# Changing a minibinder against a type 12 methyltransferase

The target is a type 12 methyltransferase from Hyphomicrobiales.

Target sequence: MLAHFLKLNAETGLQFYFKGGLADAEQLMRTIGSLGADSSNPRVLEFAAGYGRVTRHLRKLCDLTVSDIHPEAVEFVRKHFGCPAFLSSKDPEHLDIPGQFDVIAVISLFSHLPDRTFGRWLSALYSLLAPGGYLIFTTIGESARAINPHIPTPGPDGIAFEAESEQIDLDKQDYGSSTVHPQYVGFQIGRLPGSRLISYEAGAWWKYQDQYIVQKSA

Starting binder sequence: MRMVTIVLRLWDLDTGSTTPQVVEIPWGDDGDDSPNALEDDEKQAKIVLRDFGGDYRVRAEIQR

This is the structural model for those sequences.
């Protein structure tokens, strides 16, 4: 979605970036509010936040911590938005973000992950949840395939992954384009100790990405 | 949170143009305890513009 608008022109890209980020932050807060979290000020982690398209707005609405794989993005968010911001890892098992969170929001990350790491990332982020906390994440699946016929149909295992070429400094076997069936995602969620799938909403994000919400047992 | 319209003036440094391209962001950020919101808008816009492959000087102001 974002890549298409960025190719059009500077005006459209800037309009999408600034206006879209507010709408997305407000949507996240409505979703968080609907979950009935016990805290009036839940601790929120925005994972894979980039340079803060959503962060700049979300930071005004909740107790926000941020993480991203790019050191420059982490520095930018920390310095200019004043959020606690932590560098993530290329290896899920080495993820080292201090604290535990009542909500973790992961928008547009799992759509890049192959089968080999999908579940490992899900597990790593789930482990950062406080008891009773919620993991909110998005995938490319049913809604995107209905709109874009070039998106590959997952095979019998429920995931299709295409490695991105030309990104040699990012292992293209670890970061590409993934399309999933809800059955695949449900299988991966089922491997999380004490997890419960709270909701699945096709097209929840820009009518293009599908949303899953998972709760960790109290 | 108060919403404002932000005007961005963009000078394309690759062409050396002296006449800025003017972009209205029909919505903006009026700031709070963070650094000057207009300065943050300028810096963030520069990052977005790098993704278009261009090099720009950016100046932001609140539309009144």
């Amino acid at each position: 979605m974002l890549a298409h608008f960025l190719k059009l022109n500077a005006e459209t890209g800037l309009q999408f970036y600034f206006k879209g980020g507010l709408a997305d932050a407000e949507q996240l807060m409505r979703t968080i509010g609907s979950l009935g979290a016990d805290s009036s000020n839940p601790r929120v982690l925005e994972f894979a936040a980039g340079y803060g398209r959503v962060t700049r707005h979300l930071r005004k609405l909740c107790d926000l911590t941020v993480s991203d794989i790019h050191p420059e993005a982490v520095e930018f968010v920390r310095k200019h938005f004043g959020c606690p911001a932590f560098l993530s890892s290329k290896d899920p098992e080495h993820l080292d973000i201090p604290g535990q969170f009542d909500v973790i929001a992961v928008i547009s990350l799992f759509s890049h992950l192959p089968d080999r790491t999908f579940g490992r990332w899900l597990s790593a982020l789930y482990s950062l949840l406080a008891p009773g906390g919620y993991l909110i994440f998005t995938t490319i699946g049913e809604s995107a395939r209905a709109i874009n016929p070039h998106i590959p149909t997952p095979g019998p295992d429920g995931i299709a992954f295409e490695a991105e070429s030309e990104q040699i400094d990012l292992d293209k076997q670890d970061y590409g384009s993934s399309t999933v069936h809800p059955q695949y995602v449900g299988f991966q969620i089922g491997r999380l100790p004490g997890s419960r799938l709270i909701s699945y909403e096709a097209g929840a994000w820009w009518k293009y990405q599908d949303q899953y919400i998972v709760q960790k047992s109290a | 949170m108060r919403m404002v319209t932000i005007v961005l003036r963009l000078w394309d440094l690759d062409t050396g143009s002296t006449t800025p391209q003017v972009v209205e962001i029909p919505w903006g950020d009026d700031g709070d305890d963070s650094p000057n919101a207009l300065e943050d808008d300028e810096k963030q816009a520069k990052i977005v513009l790098r993704d278009f492959g261009g090099d720009y000087r950016v100046r932001a102001e609140i539309q009144r």

All structures here are predicted, and every effect comes from comparing computed interfaces, not from measurement.

1. The first mutant combines P26E, in the binder's second strand, with D41Y and K43I in its helix. Pro26 has no stable contact, Asp41 forms a salt bridge with target Arg56, and Lys43 rests against target Phe76 and His80. The modelled interface improves greatly, and this mutant becomes the reference, the design on which further changes are made. Tyr41 lies against target Phe18 and Arg56, Ile43 keeps target Phe76, and Glu26 grazes target Lys19. Covering Phe18 with an aromatic ring may help, but the three changes cannot be credited separately.

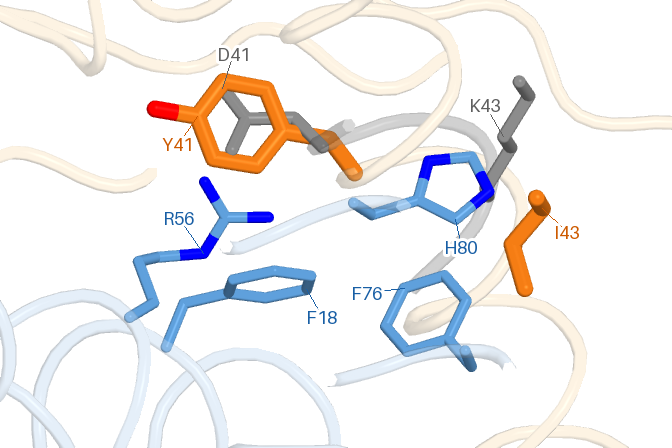
K43I and D41Y, with old side chains in gray, new ones in orange, and target Phe18, Arg56, Phe76 and His80 in blue. In every panel, a dashed line is a polar contact in that particular model; the text follows the consensus of the predictions, so the two can differ.

2. L10G and W27F alter the binder's first and second strands, where Leu10 touches target Leu14 and Trp27 meets target Phe18 and His57. The result is a predicted loss. Gly10 makes no lasting contact, Phe27 trades target His57 for Lys19, and binder Glu24 loses its backbone hydrogen bond to target Gln15. The smaller residues probably leave the strands less well seated.

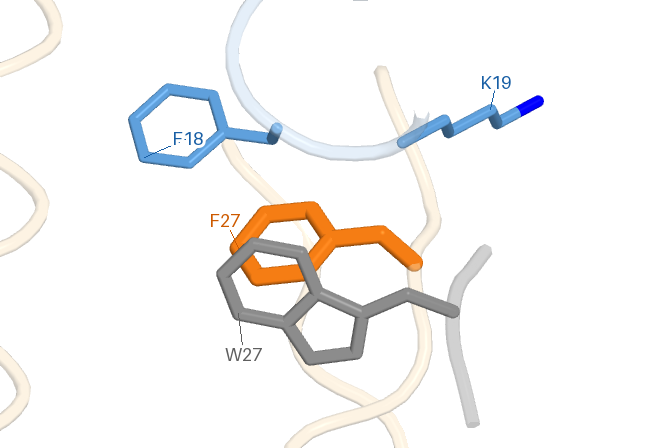
W27F beside target Phe18 and Lys19, with the old binder overlaid on the new pose.

3. L10R replaces the same binder leucine next to target Leu14, while S34Q changes a loop serine with no regular target partner. The modelled interface deteriorates. Neither new side chain engages the target, and binder Phe52 loses touch with target Gly13. A charged arginine may be a poor neighbor for the nonpolar Leu14, though its effect is not isolated.

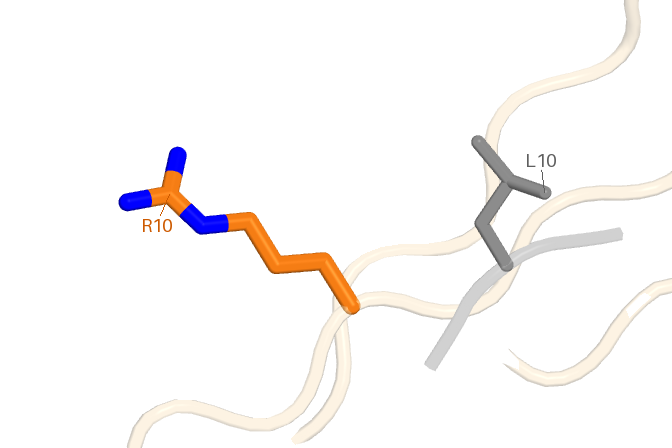
L10R with the old binder overlaid on the new pose and no target residue near enough to draw.

4. D40Y acts alone on the binder's helix, where Asp40 hydrogen-bonds to target His80 and touches target Phe81. A large predicted loss follows. Tyr40 reaches target Arg56, Phe76, His80 and Phe81, but binder Tyr41 loses Arg56, and binder Gln44 loses its hydrogen bonds to target Arg56 and Gly52. The bulky ring appears to make its own contacts at its neighbors' expense.

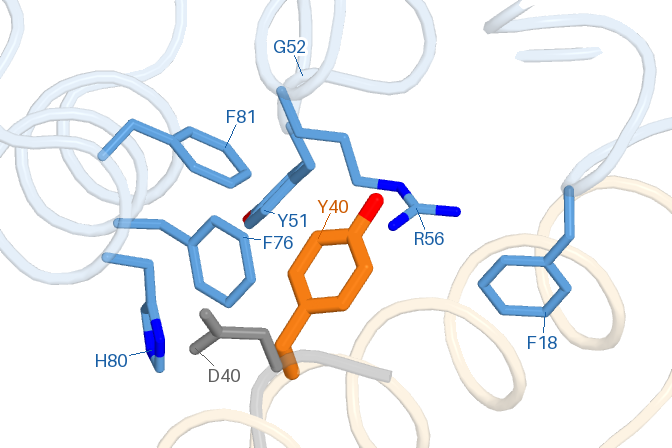
D40Y among target Phe18, Tyr51, Gly52, Arg56, Phe76, His80 and Phe81.

5. This mutant carries S34D, Q44A and F52L. Binder Ser34 has no steady partner. In the helix, Gln44 lies against target Tyr17, Phe18 and Phe76 and hydrogen-bonds to target Arg56 and the backbone of target Tyr51 and Gly52, while binder Phe52 covers target Leu6, Lys7, Asn9 and Gly13. The modelled interface deteriorates. Ala44 retains only target Tyr17 and Phe18, Leu52 retains only target Lys7, and Asp34 stays unengaged. Lost hydrogen bonds and reduced coverage could both contribute.

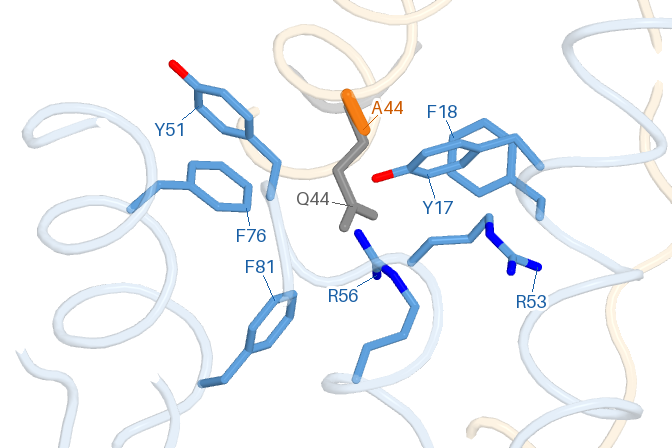
Q44A among target Tyr17, Phe18, Tyr51, Arg56 and Phe76.

6. Q44A now comes with W27L, changing the same hydrogen-bonding glutamine and the binder tryptophan beside target Phe18 and His57. The pair gives a predicted loss. Leu27 keeps only Phe18, and Ala44 again lacks the polar links. Binder Asp30 gains hydrogen bonds to target His57 and Lys60, apparently too little to compensate.

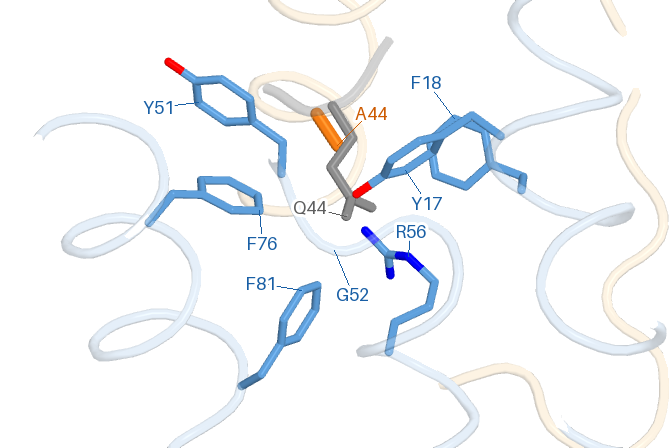
Q44A with target Tyr17, Phe18, Tyr51, Gly52 and Arg56.

7. D40S shortens the binder aspartate that meets target His80 and Phe81. The modelled interface improves, making this the new reference. Ser40 hydrogen-bonds to target Arg56 and touches target Phe76 and His80, and binder Asn36 gains hydrogen bonds to His80. A small, neutral side chain seems to let this part of the helix settle against the target.

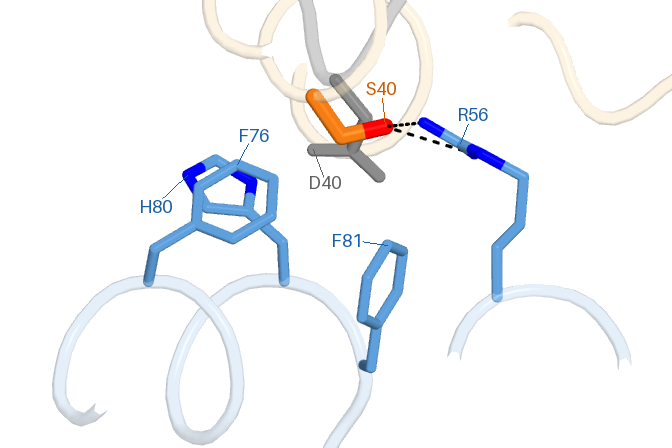
D40S beside target Arg56, Phe76, His80 and Phe81.

8. Y41F removes the hydroxyl from binder Tyr41, which lies against target Phe18 and Arg56. The modelled interface is essentially unchanged, so the reference keeps tyrosine. Phe41 has the same partners, suggesting that the ring does the work here.

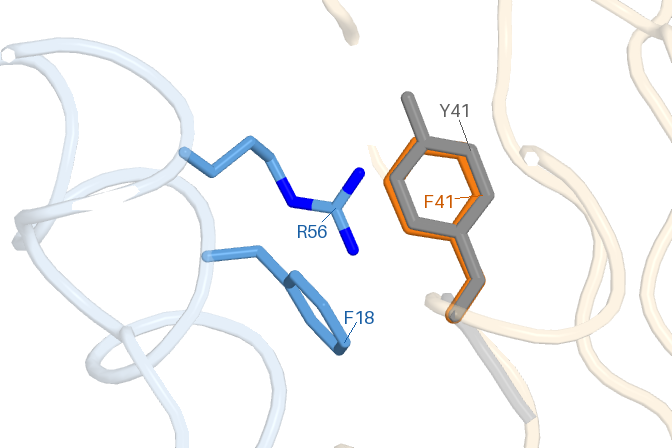
Y41F beside target Phe18 and Arg56.

9. V23L lengthens a valine in the binder's second strand that touches target Glu11 and Leu14. There is no clear predicted gain or loss, and valine stays. Leu23 keeps only Leu14, while binder Leu8 and Trp27 lose contact with target Leu14 and Phe18, respectively. These losses do not explain the even result.

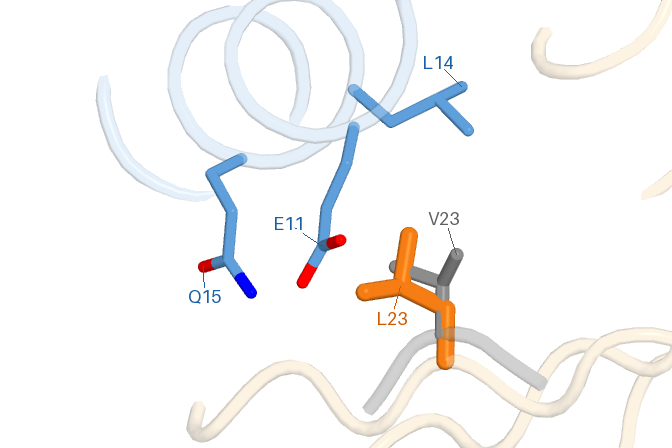
V23L near target Glu11, Leu14 and Gln15.

10. N36D, Q44S and I47A all fall in the binder's helix. Asn36 hydrogen-bonds to target His80, Gln44 bonds to target Tyr51, Gly52 and Arg56, and Ile47 leans on target Tyr51. Together they bring a predicted loss. Asp36 holds His80 only through its own backbone, Ser44 reaches Arg56 but not the target backbone, and Ala47 falls out of contact. Any of these lost interactions could be responsible.

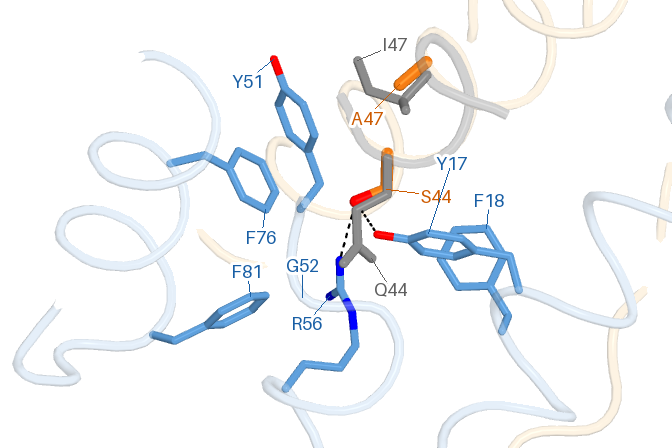
Q44S and I47A among target Tyr17, Phe18, Tyr51, Gly52 and Arg56.

11. L10S is paired with the helix change D51M. In the current reference, binder Leu10 only brushes target Leu14, and the backbone of binder Asp51 hydrogen-bonds to target Lys7. The modelled interface holds about level, and neither change is kept. Ser10 has no stable partner, while Met51 rests on target Leu6 and Lys7. Either Leu10 matters little in this setting, or the methionine offsets its removal.

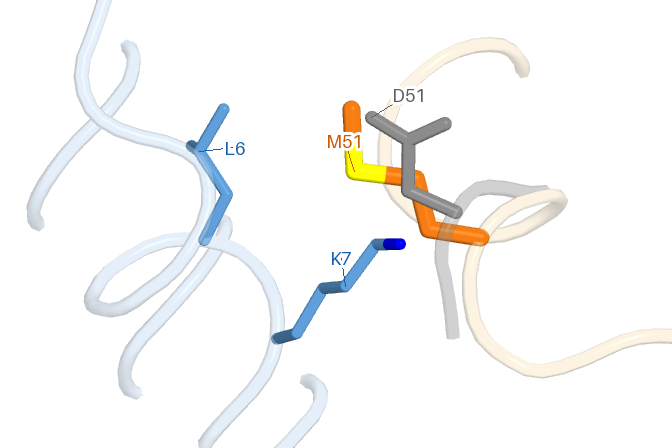
D51M beside target Leu6 and Lys7.

12. S40E and V48L enlarge two residues of the binder's helix. Ser40 contacts target Arg56, Phe76 and His80, and Val48 sits against target Gly13, Leu14 and Tyr17. The modelled interface deteriorates sharply. Glu40 forms a salt bridge with Arg56 but leaves Phe76, and Leu48 exchanges Gly13 and Leu14 for target Leu2 and Leu6. Crowding at position 40 would fit the D40Y result, although the leucine may share the blame.

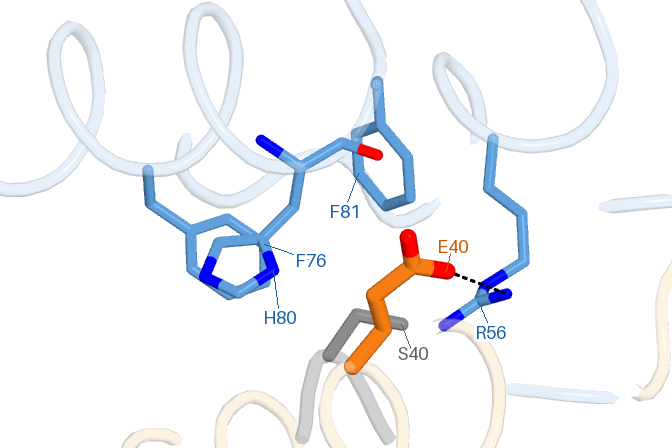
S40E beside target Arg56, Phe76, His80 and Phe81.

13. Q44I puts a nonpolar side chain in place of binder Gln44, which makes hydrogen bonds amid target Tyr17, Phe18 and Phe76. This single change produces a predicted loss. Ile44 still touches those rings, along with target Tyr51, but its side chain cannot bond to target Arg56 or the target backbone. Since the aromatic contacts survive, the glutamine's amide is probably what this site favors.

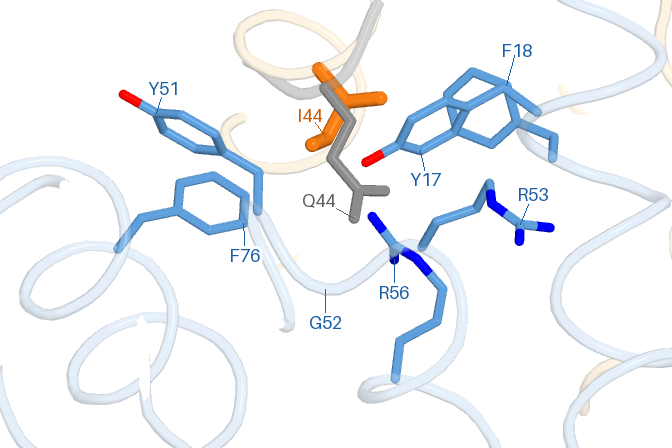
Q44I among target Tyr17, Phe18, Tyr51, Gly52, Arg56 and Phe76.

14. S40L and F52W change the binder serine bonded to target Arg56 and the phenylalanine now lying over target Lys7, Asn9, Ala10 and Gly13. The predicted loss is large. Leu40 touches Arg56 without a hydrogen bond, binder Asn36 loses part of its bonding to target His80, and Trp52 contacts only target Ala3. Both replacements may be too bulky for their sites.

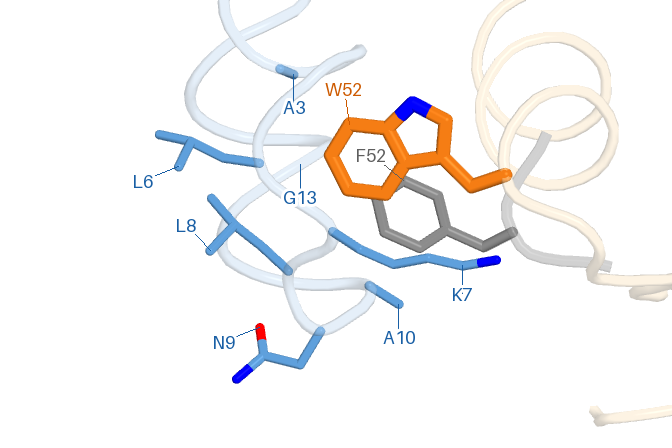
F52W near target Ala3, Lys7, Asn9, Ala10 and Gly13.

15. V48H and F52M lie a helical turn apart in the binder. Val48 touches target Gly13, Leu14 and Tyr17, and Phe52 covers target Lys7, Asn9, Ala10 and Gly13. The outcome is a predicted gain, and both changes enter the reference. His48 hydrogen-bonds to the backbone of Gly13 while keeping Tyr17, and Met52 rests on Asn9 and Gly13. Binder Gln21 also gains a hydrogen bond to the backbone of target Lys7. The added polar links and a flexible methionine may improve the fit, but neither change is tested alone.

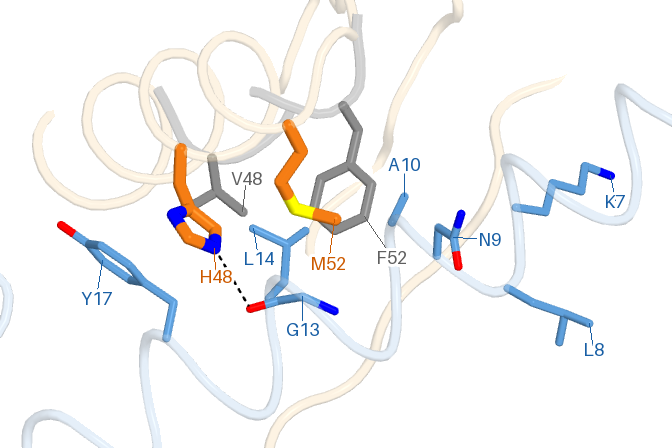
V48H and F52M near target Lys7, Asn9, Gly13, Leu14 and Tyr17.

16. I6L and G28P change residues in the binder's first and second strands, neither in steady contact with the target. The modelled interface improves, and both are kept. Binder Leu6 and Leu8 now reach target Phe18, and Pro28 meets target Leu22, although binder Asp29 loses its salt bridge to target Lys60. A wider nonpolar contact area is a plausible reason for the joint gain.

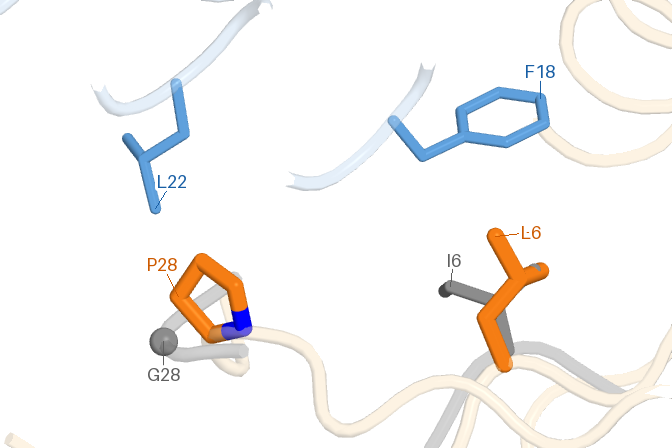
I6L and G28P beside target Phe18 and Leu22.

Mutant 16 is the best design overall, with a large predicted gain over the start. It carries I6L, P26E, G28P, D40S, D41Y, K43I, V48H and F52M.

Final binder sequence: MRMVTLVLRLWDLDTGSTTPQVVEIEWPDDGDDSPNALESYEIQAKIHLRDMGGDYRVRAEIQR

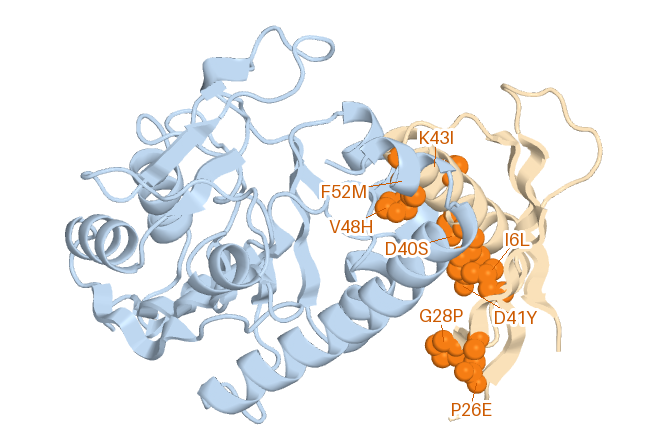
The final complex, with the target in pale blue, the binder in pale orange, and side chains that differ from the start as orange spheres.

The predictions favor a binder that covers target Leu14, Phe18 and Leu22 with nonpolar side chains, here supplied by binder Leu6, Leu8, Leu10, Val23, Ile25, Trp27, Pro28 and Leu49. An aromatic ring at binder position 41 adds to this cover, with tyrosine and phenylalanine serving about equally.

Along the binder's helix, they favor well-placed polar groups: Gln44 bonding to target Arg56 and the backbone of target Tyr51 and Gly52, a small serine at 40, and Asn36 against target His80. Histidine at 48 and methionine at 52 are favored as a pair near target Gly13.

The main things to avoid are replacing binder Gln44, which always accompanies a predicted loss, and enlarging position 40, where mutants with tyrosine, glutamate or leucine all show large predicted losses despite making new contacts.